# Substitutions in an antibody Fv against a Nocardia SRPBCC protein

The target is an SRPBCC family protein from Nocardia brasiliensis.

Target sequence: MASVRKELVVDADPAEIWDIIRDFADGPTRMAPGFAVRSALAEPGYRVVDFADGSVLRERLVVIEENERRFVYSIVGGSVTPEHNNACMQVFPHGDGQTRFVWTHDVLPDALAEPFGAAMDNGLAVFGRSISTSTL

Starting Fv, numbered sequentially along each chain: VH: QVQLQQWGAGLLKPSETLSLTCAVYGVSISSSFLYWIRQPPGKGLEWIGEILNGVFPYYNPSLKSRVTISVDTSKNQFSLKLSSVTAADTAVYYCARTGVEESDEILILKSIWGQGTMVTVSS VL: DIQMTQSPSSLSASVGDRVTITCRASQSVYRGLNWYQQKPGKAPKLLIYAAKRLQSGVPSRFSGSGSGTDFTLTISSLQPEDFATYYCQQPHSNPPTFGQGTKLEIK

The predicted pose of the binder on its target:
């Protein structure tokens, strides 16, 4: 079992970021417009997310914990089918008007850790840019 | 410390291809937005284009037919080519990068610019 | 394209003055507006992002306000090092665009 953890401080209130993340159907395209090009509910408790590179992920909702602002999902198929995946997005206050966003994936086989980490870095760059305008 | 350094030919004749290179130090360009911006003498700034992860280019529609941004991950460099130049392409050209960096033990999104390269296209 | 129009195009002021520069977008950019300072021979320097957030290392005399289409950069007490050209920018869409600039000069 390998674990990948990424964090980013963004310039928006935790409630604003949480409102995006907790939206199981549209969260991915709201978080990362242009990187996630389509997100839609499939059967109950599942979503399908299409990415700009042509990859597709089928994801199961595991839990939404409103009081903890903790969103847990699992990649169950699509362009990759892990033996095991548990993914968590959680938001925390970080001073006035900022949020610390924490994103983890626990995966099997361990070899998925590197490509998942690289994809997460791309997602974080797009997410940060979509929330913050400290970019070009 | 992340730094950008840029270079390329500063004097061109009409119809030639402008070619500039930007090297990124202190961080990998693999998960970066990489940009080119230009500024004609005495005028404002014009966004030329960007590329994410070497794969997702987006160009200013006014320049799209003449612009290519390329990435060489083995050298941690990216480049601009602008074909069929005219005097109107005379400008200072800047490269820039936006990506996740550590600041005060936290991770933030940060933008850094190159020093600029003056390119003159003779009339 | 979203056109960004700055007012005034140039401005003369004295050290200690309060200066305001405005930027109008041709359509809504919400909070997606940056302010840059540029001195001759140098790359632009980001001052304000997300309309009102101060970039690290920028003095507190700089502030930004506005949303939607109308935005303002304010310098509360002008210092000698603040004589420069200022640009607004929408960085998000189709393509990213800059205002034409406002040159702030010594009176």
């Amino acid at each position: 079992m390998a674990s990948v953890r990424k964090e980013l401080v963004v310039d928006a209130d935790p409630a604003e970021i949480w409102d995006i993340i907790r939206d199981f159907a549209d969260g991915p395209t709201r978080m990362a417009p242009g990187f996630a090009v389509r997100s839609a509910l499939a059967e109950p408790g599942y979503r399908v997310v299409d990415f700009a590179d042509g990859s597709v992920l089928r994801e199961r909702l595991v839990v939404i914990e409103e009081n903890e602002r903790r969103f847990v999902y699992s990649i169950v198929g699509g362009s990759v089918t892990p033996e095991h995946n548990n993914a968590c997005m959680q938001v925390f206050p970080h001073g006035d008007g900022q949020t610390r966003f924490v994103w983890t994936h626990d995966v099997l086989p361990d070899a998925l850790a590197e490509p998942f980490g690289a994809a997460m870095d791309n997602g974080l760059a797009v997410f940060g840019r979509s929330i913050s305008t400290s970019t070009l | 410390q992340v730094q950008l350094q840029q270079w390329g030919a500063g004097l061109l004749k009409p119809s030639e291809t402008l070619s500039l290179t930007c090297a990124v130090y202190g961080v990998s360009i693999s998960s970066s937005f990489l940009y080119w911006i230009r500024q004609p003498p005495g005028k404002g700034l014009e966004w030329i284009g960007e590329i994410l992860n070497g794969v997702f280019p987006y160009y200013n529609p006014s320049l799209k037919s003449r612009v290519t941004i390329s990435v060489d991950t083995s050298k941690n460099q990216f480049s601009l080519k602008l074909s069929s130049v005219t005097a109107a392409d005379t400008a200072v050209y800047y490269c820039a990068r936006t990506g996740v960096e550590e600041s005060d033990e936290i991770l933030i999104l940060k933008s850094i610019w190159g020093q600029g390269t003056m390119v003159t296209v003779s009339s | 394209d979203i056109q960004m129009t700055q007012s005034p195009s140039s401005l003369s002021a004295s050290v200690g003055d309060r200066v305001t520069i405005t930027c109008r977008a041709s359509q809504s950019v919400y909070r997606g507006l940056n302010w840059y300072q540029q001195k001759p021979g140098k790359a632009p320097k980001l001052l304000i992002y997300a309309a009102k957030r101060l970039q690290s290392g920028v003095p507190s005399r700089f502030s930004g306000s506005g949303s939607g289409t109308d935005f303002t950069l304010t310098i509360s007490s002008l210092q000698p090092e603040d004589f420069a050209t200022y640009y607004c920018q929408q960085p998000h869409s189709n393509p990213p665009t800059f205002g034409q600039g406002t040159k702030l000069e010594i009176k």

All structures and binding effects here are computed predictions, not experimental measurements.

## VH S31E + VL G32P

With VH S31E + VL G32P, predicted affinity falls sharply. In the template, our starting Fv, CDR-H1 S31 rests against target D121 and hydrogen-bonds to N122, while CDR-L1 G32 makes no lasting contact. The mutant cannot be placed reliably. Glutamate may be repelled by D121, or proline may strain CDR-L1.

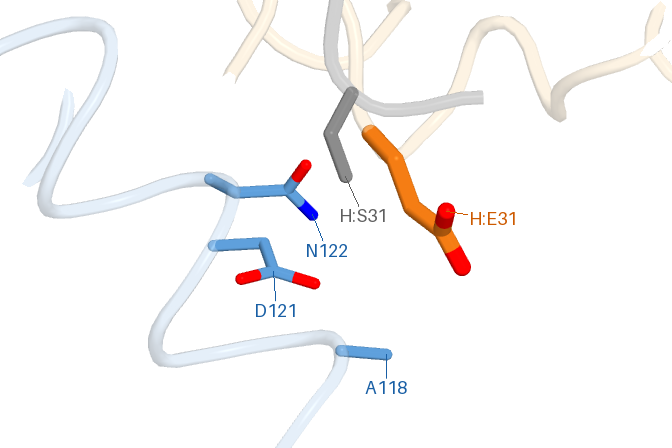
VH S31E beside target A118, D121 and N122, with the old side chain gray, the new one orange and target residues blue. Each close-up shows one of several predicted models, with close polar atoms joined by dashes; the text follows the consensus of the predictions, so the two can differ.

## VH S111A + VL L33R

VH S111A + VL L33R is predicted to bind much more weakly. CDR-H3 S111 only grazes target S134, T135 and L136, and CDR-L1 L33 has no stable contact. The mutant's binding mode is uncertain. Position 33 usually faces the VL core, so a buried charge is a plausible cause.

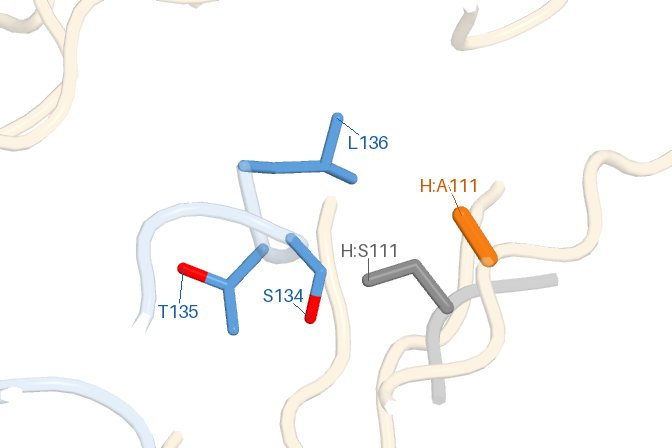
VH S111A overlaid on the template's pose, near target S134, T135 and L136.

## VH F33M + VH I108L

VH F33M + VH I108L brings a large predicted loss. The CDR-H1 F33 ring lies against helical target residues A125, V126 and R129, while CDR-H3 I108 brushes L8 and V9. No trustworthy complex emerges. Flexible methionine may cover the helix poorly, although I108L could also contribute.

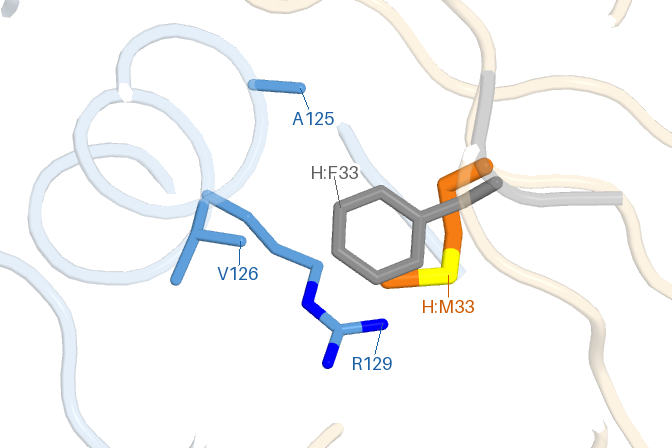
VH F33M overlaid on the template's pose, with target A125, V126 and R129.

## VH V55L

Predicted affinity increases with VH V55L. This CDR-H2 valine has no persistent contact, whereas leucine just reaches target F35 and N122. Neighbouring VH N53 stops packing against N122. The longer side chain may help fill the interface rim, though such light contacts explain little. This mutant becomes the template.

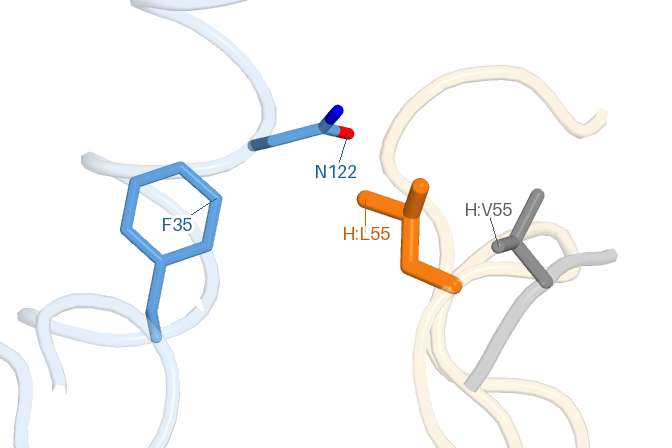
VH V55L with target F35 and N122.

## VL P91K + VL P96F

For VL P91K + VL P96F, predicted affinity drops steeply. In CDR-L3, P91 sits against target T133 and P96 skims L136. The mutant has no dependable pose. Lysine may be unwelcome near target R129, and replacing the prolines could reshape the loop. The template stays.

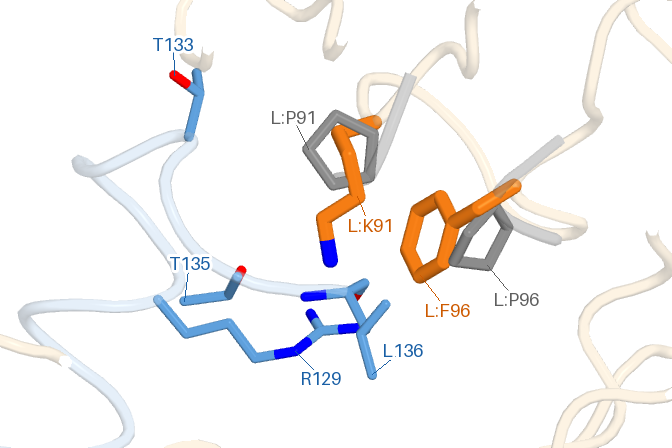
VL P91K + VL P96F overlaid on the template's pose, with target R129, T133, T135 and L136.

## VH V100L + VH I108Y

VH V100L + VH I108Y is predicted to bind much more tightly. In CDR-H3, V100 touches L8 on a target strand, whereas L100 lies against D121, L124 and A125 on the helix. Y108 settles against target V9, which isoleucine only brushed.

The surrounding loop adjusts too. VH I106 trades target V9 for E7, and VH L107 gains packing against K6 and a backbone hydrogen bond with E7. The larger side chains probably seat CDR-H3 better between helix and strand, though neither can take sole credit. Both enter the template.

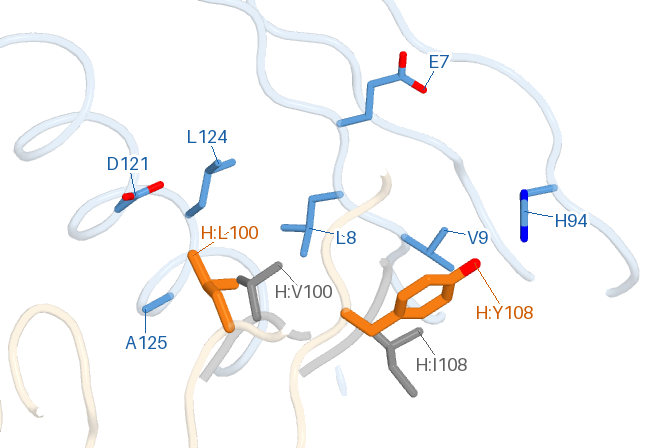
VH V100L + VH I108Y with target E7, L8, V9, H94, D121, L124 and A125.

## VH S31N + VL P91E

VH S31N + VL P91E is predicted to weaken binding. VH N31 keeps serine's contacts with target D121 and N122, including a hydrogen bond to the N122 backbone, but loses the bond to its side chain. VL E91 meets target T133 more fully than proline does. However, VL N34 loses its hydrogen bonds to the T133 and T135 backbone, and VH T98 leaves T135. Either disturbance could account for the loss, and neither substitution is kept.

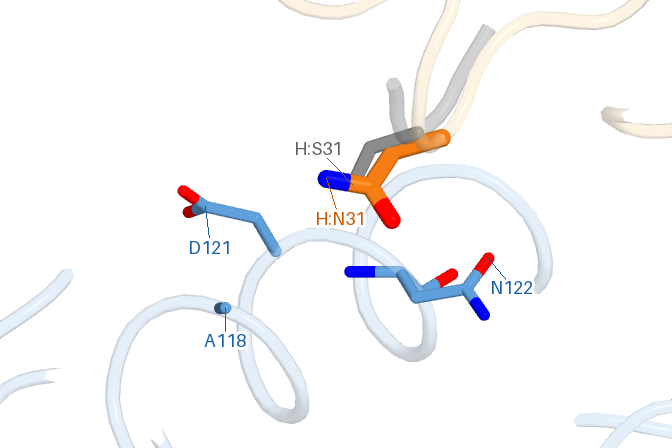
VH S31N beside target A118, D121 and N122.

## VH F56W + VH I106E

Predicted affinity decreases greatly with VH F56W + VH I106E. CDR-H2 F56 rests on target A52, and CDR-H3 I106 on E7. The mutant's position is unresolved, but glutamate would bring a like charge beside E7, and tryptophan might crowd the A52 loop.

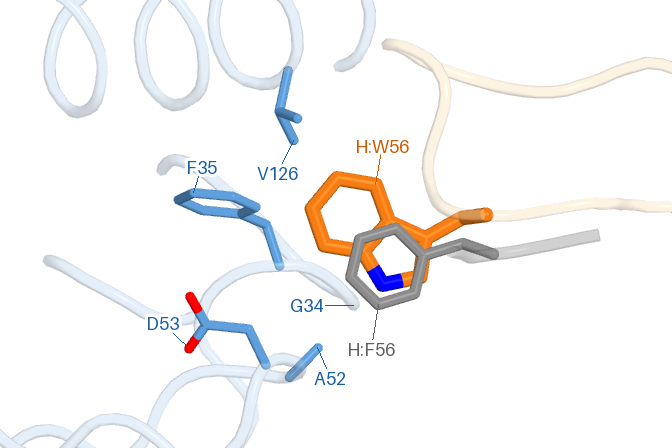
VH F56W overlaid on the template's pose, with target G34, F35, A52, D53 and V126.

## VL Y49W

VL Y49W gives a predicted loss. This framework tyrosine hydrogen-bonds to target D11 and lies against D11, T133 and S134. Tryptophan retains only the D11 packing, and the backbone of VL A50 loses its hydrogen bond to T133. The bulkier ring, lacking a hydroxyl, seems to fit this polar patch less well, so tyrosine stays.

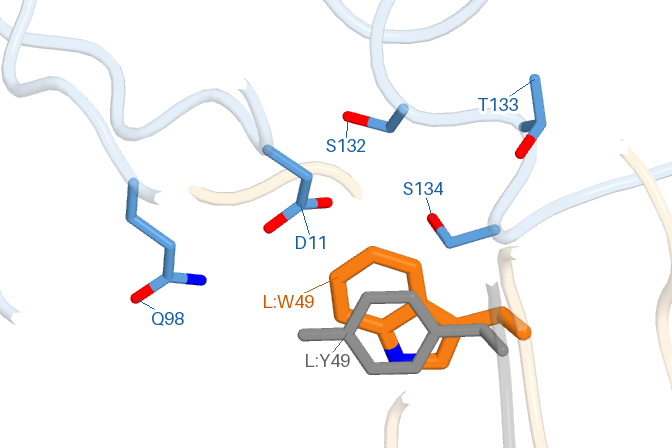
VL Y49W with target D11, Q98, S132, T133 and S134.

## VL P91M + VL P96F

With VL P91M + VL P96F, predicted affinity rises. M91 nestles against target T133, which proline only grazes in this template. F96 lies against R129, where proline has no regular contact. VH L109 gains target A125, VL Y30 gains T135, and VL R31 hydrogen-bonds to the I131 backbone. Meanwhile VH Y35 and W113 release L136, and VH T98 leaves T135.

F96 also appeared alongside K91, so the contrast suggests that position 91 prefers an uncharged side chain, although the templates differ. The E91 mutant fits that reading. Both substitutions are carried forward.

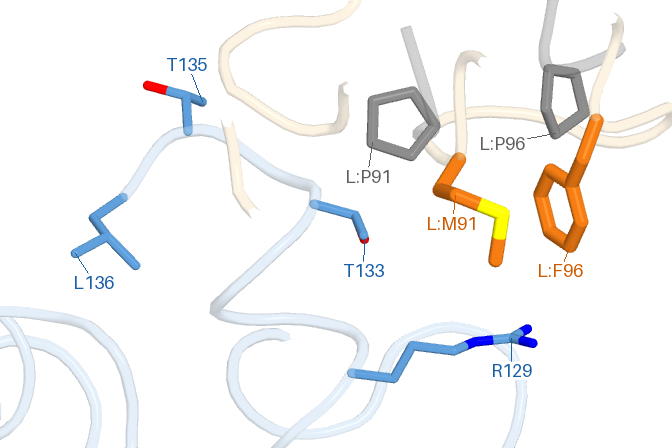
VL P91M + VL P96F with target R129, T133, T135 and L136.

## VH T98E + VL N94Y

VH T98E + VL N94Y leaves predicted affinity about the same. Neither original CDR3 residue holds a contact in this template. VH E98 forms a salt bridge with target R129, and VL Y94 lightly touches it. VH L52 and N53 gain packing against V126 and N122 respectively. But R129 loses its hydrogen bond with VH Y35 and its contact with VL F96, so it apparently just exchanges partners. The template is retained.

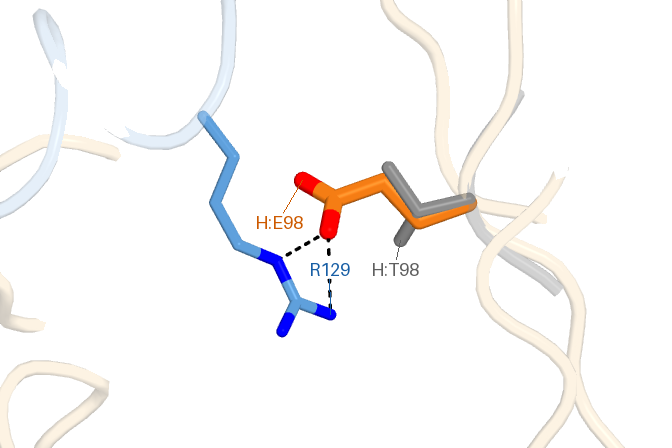
VH T98E with target R129.

## VH Y35F + VH F56A

Predicted affinity is essentially unchanged by VH Y35F + VH F56A. Without the hydroxyl, CDR-H1 position 35 cannot hydrogen-bond to target R129 and merely brushes it. Alanine at VH 56 gives up target A52, and VH N53 loses its hydrogen bond to N122. VH L55 now covers A52 and D53, perhaps compensating. Neither substitution is adopted.

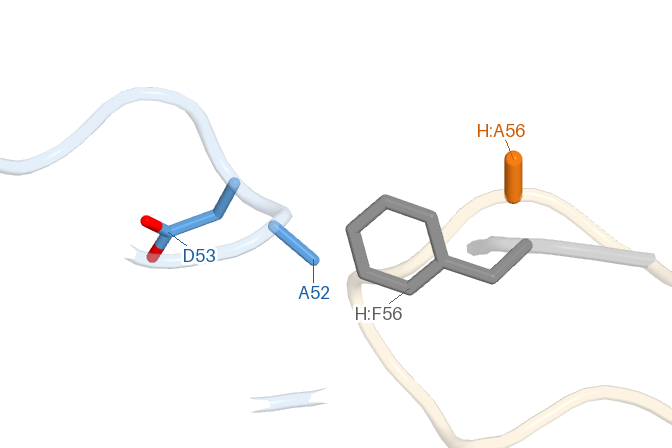
VH F56A with target A52 and D53.

## VH E101I

VH E101I is predicted to weaken binding greatly. Neither side chain holds a contact from this CDR-H3 position, yet the pose shifts. VH I106 loses target E7, VH L109 loses A125, and VL A50 loses S132. Direct contacts do not explain this; glutamate may favor a loop conformation that isoleucine does not.

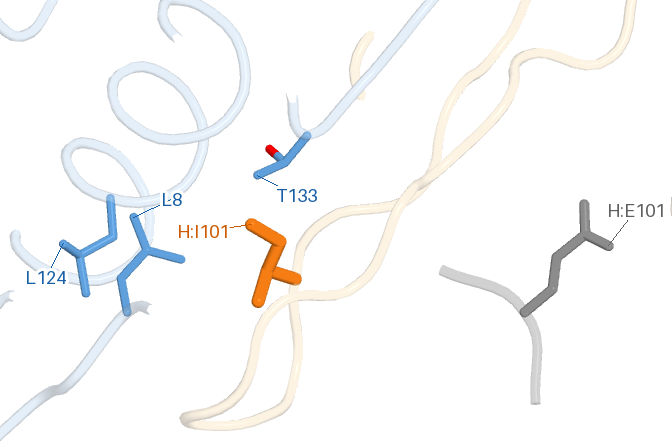
VH E101I with target L8, L124 and T133, the template overlaid on the mutant's pose.

## VH Y35H

VH Y35H produces a large predicted loss. Histidine only grazes target R129, to which tyrosine hydrogen-bonds. That bond is unlikely to be the whole explanation, since it also disappears in both mutants with unchanged predicted affinity. Those keep a tyrosine or phenylalanine here, so the smaller, more polar ring may fill the site poorly.

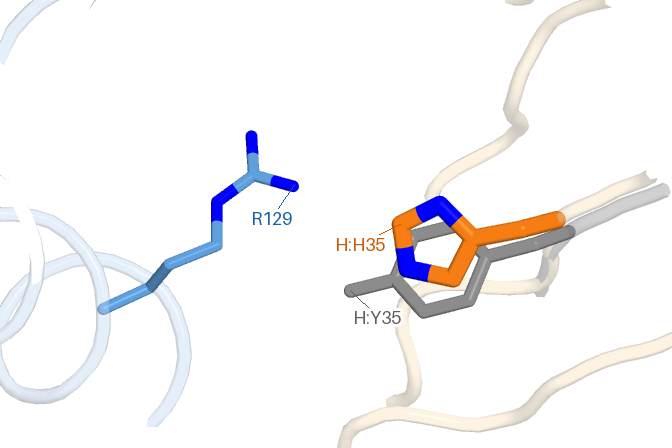
VH Y35H with target R129.

## The final design and what the target favors

The best design carries VH V55L + V100L + I108Y and VL P91M + P96F. It has a confidently modelled interface and is predicted to bind much more tightly than the starting Fv.

Final Fv: VH: QVQLQQWGAGLLKPSETLSLTCAVYGVSISSSFLYWIRQPPGKGLEWIGEILNGLFPYYNPSLKSRVTISVDTSKNQFSLKLSSVTAADTAVYYCARTGLEESDEILYLKSIWGQGTMVTVSS VL: DIQMTQSPSSLSASVGDRVTITCRASQSVYRGLNWYQQKPGKAPKLLIYAAKRLQSGVPSRFSGSGSGTDFTLTISSLQPEDFATYYCQQMHSNPFTFGQGTKLEIK

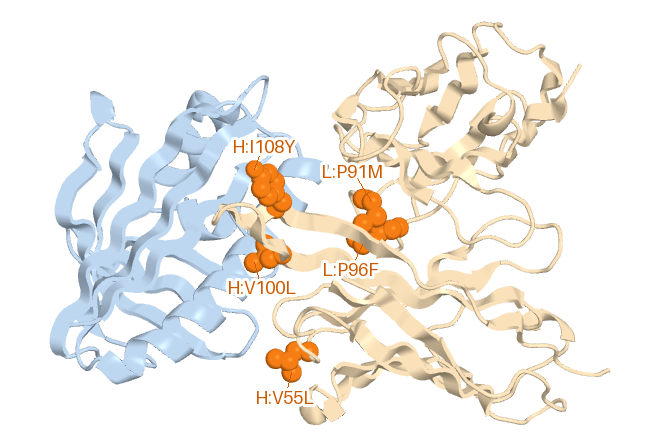
The final complex, with the target pale blue, the Fv pale orange and substituted side chains as orange spheres.

The predictions favor hydrophobic coverage of the target helix from D121 to R129, supplied by VH F33, L100 and L109, with a small polar VH S31 bonding to N122. Target R129 is held by acidic VH E50 and aromatic VH F33, VH Y35 and VL F96. Adding VH E98 and VL Y94 there brings no predicted gain.

Along the target's K6 to V9 strand, the favored arrangement is backbone pairing through VH L107, flanked by nonpolar I106 and aromatic Y108. Leucine is preferred to valine at VH 55. On the VL side, uncharged M91 suits target T133, while Y49 and basic R53 meet D11.

The predictions argue against VH Y35H, VH E101I and VL Y49W, each tested alone. More tentatively, because these came in pairs, they disfavor acids facing target D121 or E7, charge at VL 33 or 91, and giving up the VH F33 ring.